The target is a DUF1653 domain-containing protein from Clostridium.

Target sequence: MREIKYPAIYKHFKNNYYAVMSVSNLKSNKDSCEGCNKLTAYHTELNKNIDIYKKDNKYFHNETSDKTLVLYKALYDDKGIYARPLEMFISKVDKSKYSDAKQEFRFELID

Starting binder: MDEREAERIVRVFIDTYNDIYGFDEEDREKIRPIARALREVNSGDAEIFIRLMLRAFRKIFGTDEEFEEEVKRRLRRLR

Computed backbone of the complex, before any changes:
Amino acid sequence: MREIKYPAIYKHFKNNYYAVMSVSNLKSNKDSCEGCNKLTAYHTELNKNIDIYKKDNKYFHNETSDKTLVLYKALYDDKGIYARPLEMFISKVDKSKYSDAKQEFRFELID
Amino acid sequence: MDEREAERIVRVFIDTYNDIYGFDEEDREKIRPIARALREVNSGDAEIFIRLMLRAFRKIFGTDEEFEEEVKRRLRRLR
Repeated sequence: MREIKYPAIYKHFKNNYYAVMSVSNLKSNKDSCEGCNKLTAYHTELNKNIDIYKKDNKYFHNETSDKTLVLYKALYDDKGIYARPLEMFISKVDKSKYSDAKQEFRFELID
Repeated sequence: MDEREAERIVRVFIDTYNDIYGFDEEDREKIRPIARALREVNSGDAEIFIRLMLRAFRKIFGTDEEFEEEVKRRLRRLR
């Protein structure tokens, strides 16, 4: 499983740039929403906004069953925060569908 | 890092870019969205913000080491 670095800039295989801010983990019984800051993120697979809770520089969610969501923003517009399941964020480009793609991974870290 | 410090940093990047490469309205229009996104993802740490801005400029606008050194020089004068 690929590790992801954040905060950091990534290039999507369609040549747009994104900044990853953090990851959000599925809420456990140890986590409490009391005293949390709340932000809204657009879930890329459910195509709807969800709440993300932030406390002590940690993020968690409870509206979906995703174990881990990658939280990121586009650098080309100002449309808010996206949330993408980690397994999809770190996945390879489907070369049968995108045969001309030059990148191996859908998102690649820029140095 | 507060809003005013962030704006000073962004201004240094814009001014340095214009001074070295010349004014380009298309590139200028891209800088502000980049800066807003990078400010929002770093939790207010100026050093991280500057590092991300430098990387974005290098990869998106093709800036080089001369640009990066001049930005760093100008930022030191603000402090």

Every structure and binding outcome here is a prediction, with no measured affinity behind it.

For the I60V variant, we'd expect binding to be much weaker than that of the parent, the best design so far. In binder helix 3, both side chains rest against target Y17. Valine is one carbon shorter and may fill the space less well, but the contacts do not explain so large a loss.

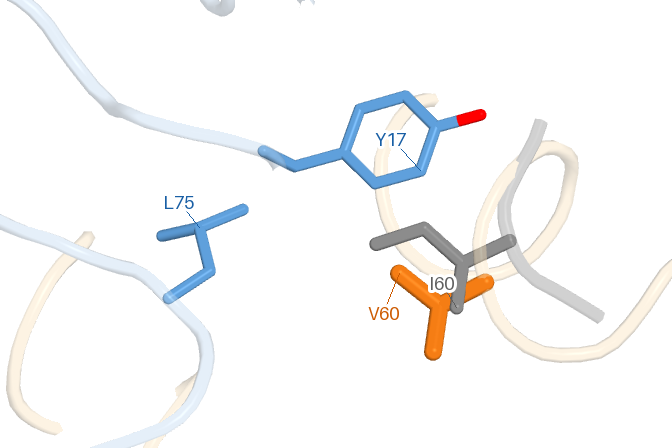
I60V beside target Y17 and L75, with the old side chain gray, the new one orange and target residues blue. These views use one predicted model apiece and draw its polar contacts as dashes; the text goes by what most predictions agree on, which may be fewer bonds.

With E40D+V41I+R55K+I60W, the binder is predicted to bind far less strongly. In the parent's helix 2, E40 forms a salt bridge with target K73, and V41 sits against target A19, M21 and K73; in helix 3, R55 grazes the target and I60 meets its Y17. The variant has no reliable pose, so the cause cannot be traced.

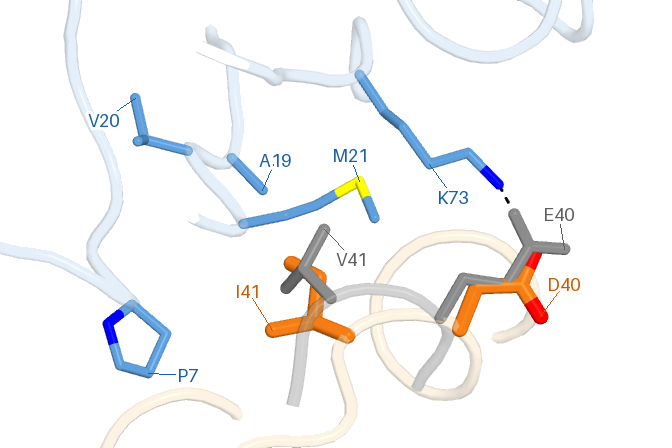
V41I and E40D near target P7, A19, M21 and K73.

P33T is expected to strengthen the complex. Proline, in binder helix 2, only brushes target L75, whereas threonine settles against the loop residues Y76 and D77. Its small, partly polar side chain plausibly suits this aromatic and acidic edge, and removing proline may also relax the helix. This variant becomes the parent.

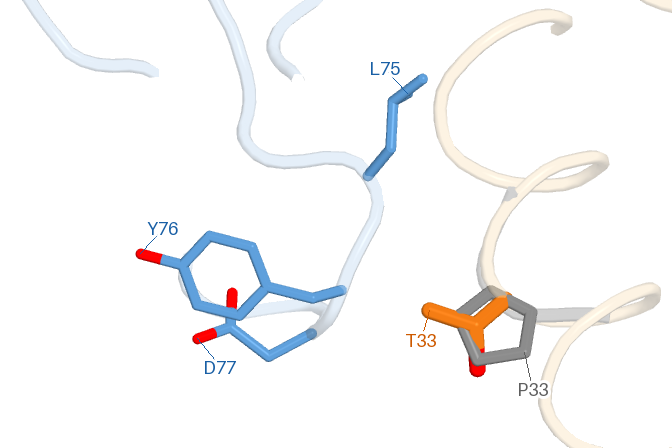
P33T beside target L75, Y76 and D77.

The predicted grip of T33N+L54A+A56G+F57M loosens sharply. It replaces the threonine lying against target Y76 and D77, and no dependable pose emerges. In binder helix 3, L54 and F57 have no lasting target contact and A56 only skims target I9, so a destabilized binder fold is one possible cause.

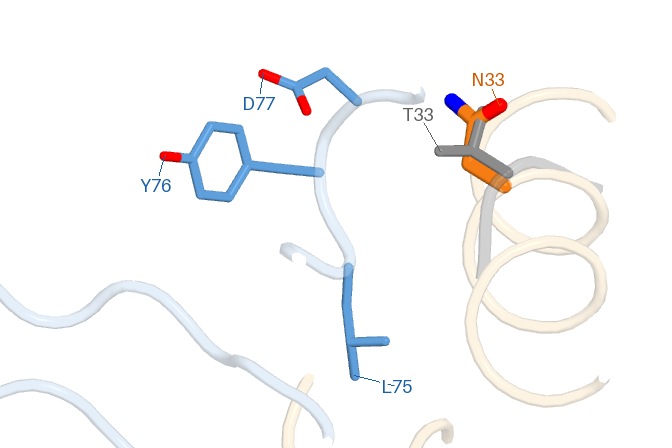
T33N, laid onto the parent's pose, near target L75, Y76 and D77.

V41L is thought to leave the binder much less able to bind. Leucine keeps valine's contacts with target A19 and M21 but loses K73. Although binder E40 no longer lies near the like-charged target D78, the longer side chain seems a poor fit against these strands.

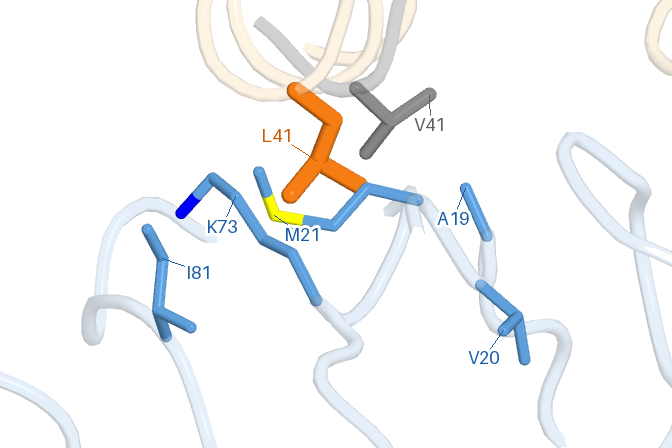
V41L near target A19, M21 and K73.

For V41K, we'd expect binding far weaker than the parent's. The model cannot place this variant with confidence. A long, charged lysine is probably ill suited to valine's place against the nonpolar target A19 and M21, with positive K73 alongside.

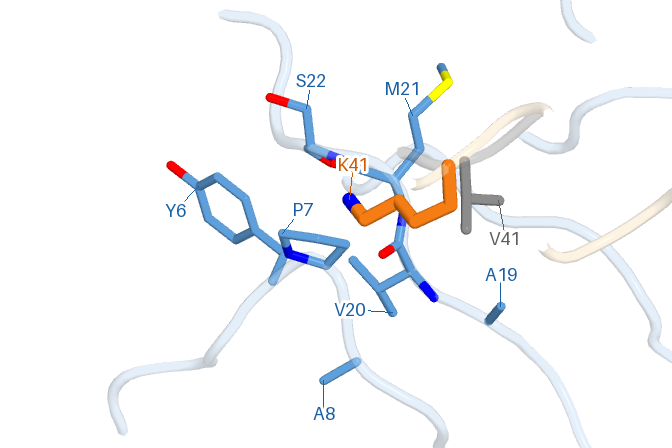
V41K, laid onto the parent's pose, near target P7, A19 and M21.

If the parent receives A37Y, it should bind much less strongly, by prediction. Alanine in helix 2 touches target K73; tyrosine also reaches L75, D77 and D78 and hydrogen-bonds to the backbone of both aspartates. Yet binder T33 loses target Y76 and D77, and binder E40 no longer packs against K73. The ring apparently makes its contacts by displacing its neighbors.

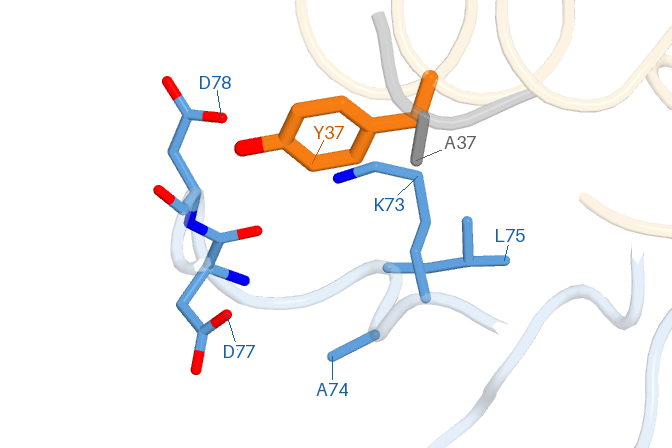
A37Y among target K73, L75, D77 and D78.

A56K is expected to weaken the complex greatly. The binder's alanine makes only glancing contact with target I9, and the lysine variant yields no trustworthy pose. There may be room for little more than a methyl group beside this hydrophobic strand residue.

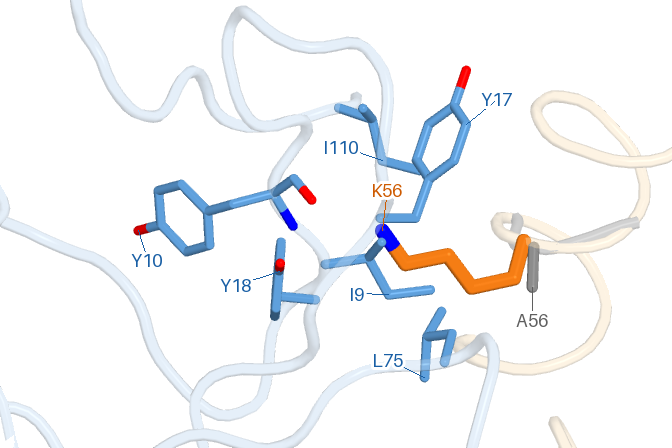
A56K, laid onto the parent's pose, near target I9, Y17 and L75.

The modelled grip of I34Q neither tightens nor loosens appreciably. In helix 2, glutamine gives up most of isoleucine's contact with target L75, while binder A37 picks up that same leucine, perhaps compensating. The parent keeps I34.

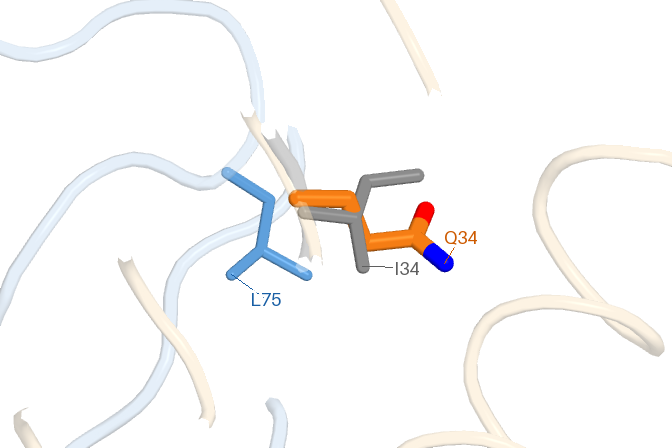
I34Q beside target L75.

E3R+T33F+E47S+A56G is thought to leave the binder far less able to bind. Phenylalanine extends threonine's footprint to target L75 and D78, but binder K59 loses target Y17. Binder positions 3 and 47 stay clear of the target, and G56 still skims target I9. Glycine may loosen helix 3, though no swap is isolated here.

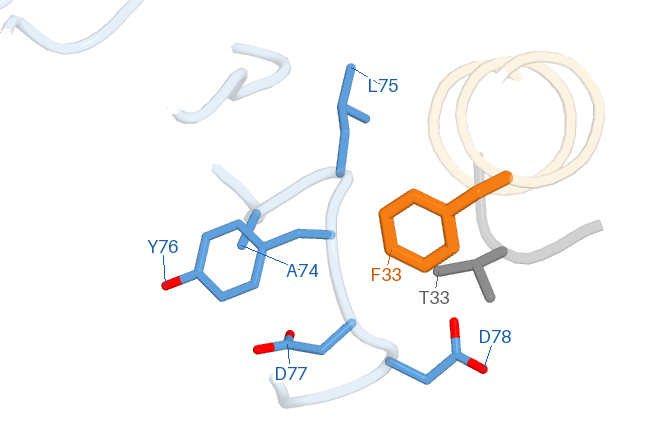
T33F beside target L75, Y76, D77 and D78.

For R36Q, we'd expect binding on par with the parent's. The arginine in helix 2 forms a salt bridge with target D78, which glutamine hardly reaches. The bridge seems to add little, as is common where water competes for charged groups. R36 stays.

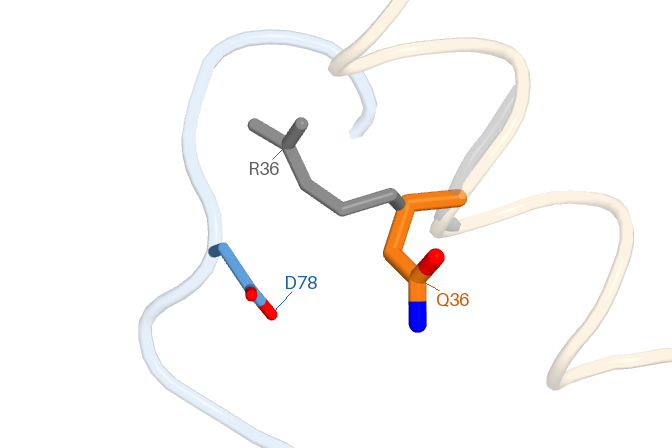
R36Q beside target D78.

With E40V+S43E+R55I+K59H, the binder is predicted to bind more strongly. V40 trades the salt bridge to target K73 for packing against K73 and I81, and removes a negative charge near D78. In a binder loop, E43 gains a salt bridge to target K54 and a hydrogen bond to target Y59, where serine had no steady partner.

In helix 3, I55 rests on target I9, I110 and D111, which arginine only grazed. H59 keeps lysine's packing on target Y17 and I110, and adds hydrogen bonds from its own backbone to Y17 and to the backbone of D111. Binder A37 also gains target L75, while V41 loses K73. Better nonpolar coverage plausibly helps, but the credit is shared. All four swaps pass into the new parent.

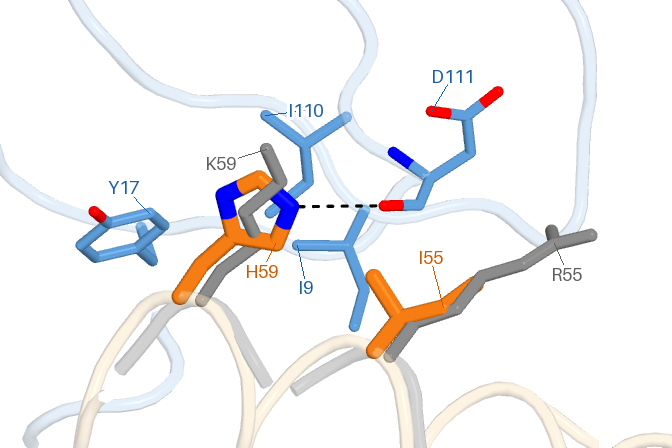
K59H and R55I against target I9, Y17, I110 and D111.

R36M+L38M+E43D+H59N is expected to weaken the complex. M36 touches target D78 without a salt bridge, and M38 adds target A19 to leucine's I9 and L75. D43 keeps target K54 but not Y59, N59 loses the hydrogen bond to target D111, and binder A37 leaves target L75. Several small losses may add up.

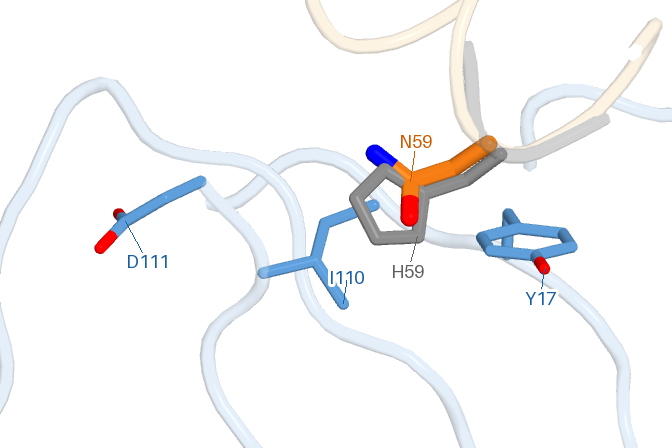
H59N near target Y17, I110 and D111.

The computed grip of E43K is essentially unchanged. Lysine abandons both of glutamate's partners, target K54 and Y59, which suggests that these bonds are dispensable and that the other three swaps supplied most of the earlier gain. The parent retains E43.

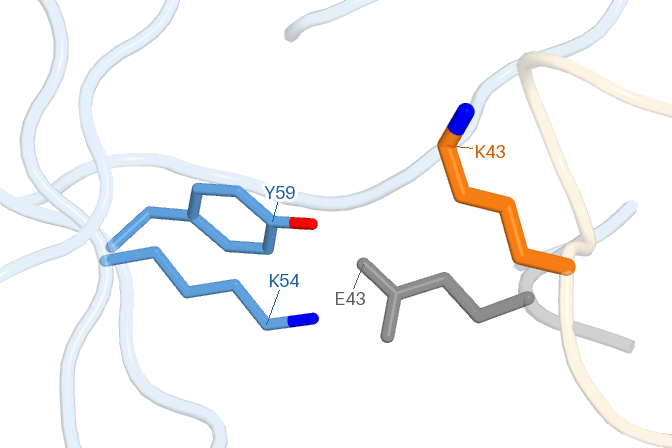
E43K near target K54 and Y59.

E70K is thought to leave the binder about as able to bind. Neither side chain at this helix 4 position engages the target, consistent with the charge reversal mattering little. The swap is not kept.

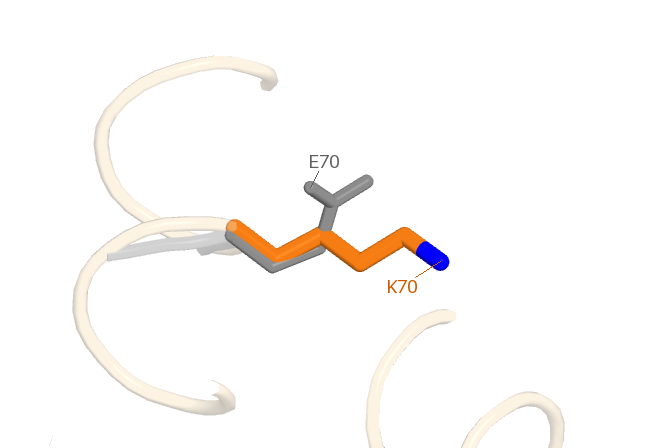
E70K, with no target residue close enough to draw.

For T33M+R36N+A37I+L52F, we'd expect weaker binding than the parent's. M33 keeps threonine's partners, while N36 loses the bridge to target D78. I37 adds target D78, F52 in helix 3 adds target P7, and binder I60 gains target L75. However, binder L38 loses target I9, V40 loses I81, and H59 loses its backbone hydrogen bond to Y17. The added bulk may shift both helices.

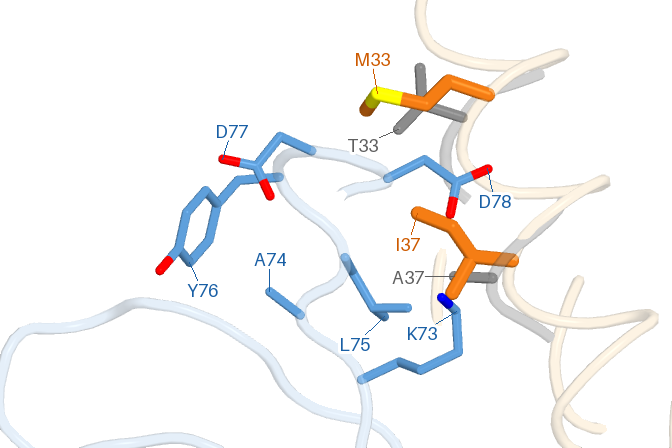
A37I and T33M along target K73, L75, Y76, D77 and D78.

Given R36K+V40P+V41I+R58K, the binder is predicted to bind less strongly. K36 preserves the bridge to target D78, I41 the packing on target P7, A19 and M21, and K58 the hydrogen bond to the target D111 backbone. But P40 loses target I81, and binder A37 and L38 lose target K73 and I9, respectively. Proline may distort helix 2, although isoleucine's extra bulk could also contribute.

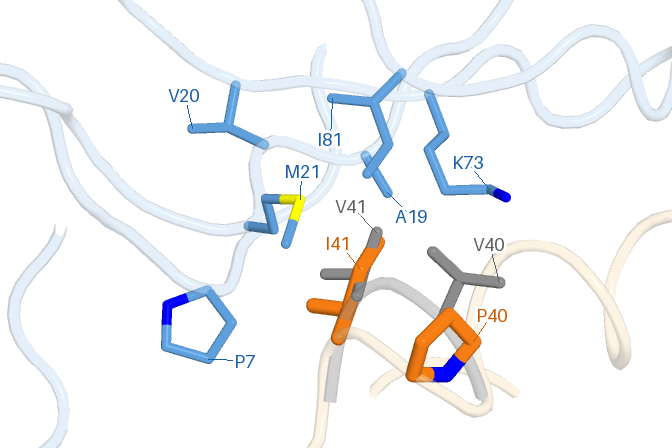
V41I and V40P near target P7, A19, M21, K73 and I81.

A37K+L38K+I48V+R58Q is expected to weaken the complex severely, and no credible pose is found. The lysines replace nonpolar residues lying on target K73, L75 and I9, where burying charge would probably be costly. In helix 3, the binder also loses I48, which brushes target P7, and R58, which bonds to the target D111 backbone, so the blame cannot be apportioned.

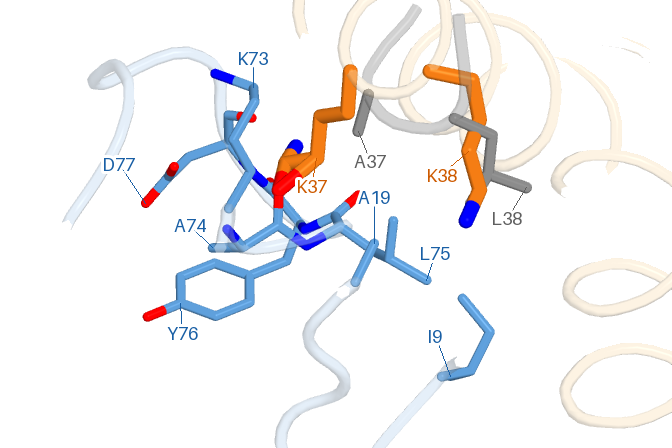
A37K and L38K near target I9, K73 and L75.

The best design overall carries P33T+E40V+S43E+R55I+K59H. It is predicted to bind far better than the starting binder, with a confidently modelled interface.

Final binder: MDEREAERIVRVFIDTYNDIYGFDEEDREKIRTIARALRVVNEGDAEIFIRLMLIAFRHIFGTDEEFEEEVKRRLRRLR

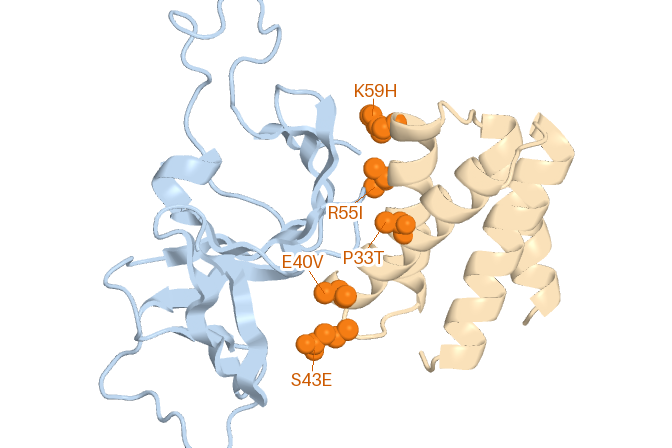
The final complex, with the target pale blue, the binder pale orange and side chains that differ from the start as orange spheres.

The predictions favor two helices fitted closely to a largely nonpolar face of the target. On binder helix 2, that means threonine at 33 against target Y76 and D77, a small alanine at 37 against K73 and L75, and a compact valine at 41 over P7, A19 and M21. On helix 3, it means alanine at 56 near target I9 and isoleucine at 60 against Y17.

The remaining preferences are less certain because they were never tested singly. Binder V40 covers target K73 and I81, while the aliphatic L38, L52 and I55 gather around target I9. Binder H59 and R58 supply hydrogen bonds to the target D111 backbone. By contrast, charges at binder positions 36, 43 and 70 appear optional, and position 34 tolerates glutamine.

The predictions disfavor an aromatic ring at 37, leucine or lysine at 41, lysine at 56 and a shortened side chain at 60. Glycine at 56 and proline at 40 are also suspect, though each appears only alongside other swaps. A larger side chain is unlikely to help here if it pushes its neighbors off the target.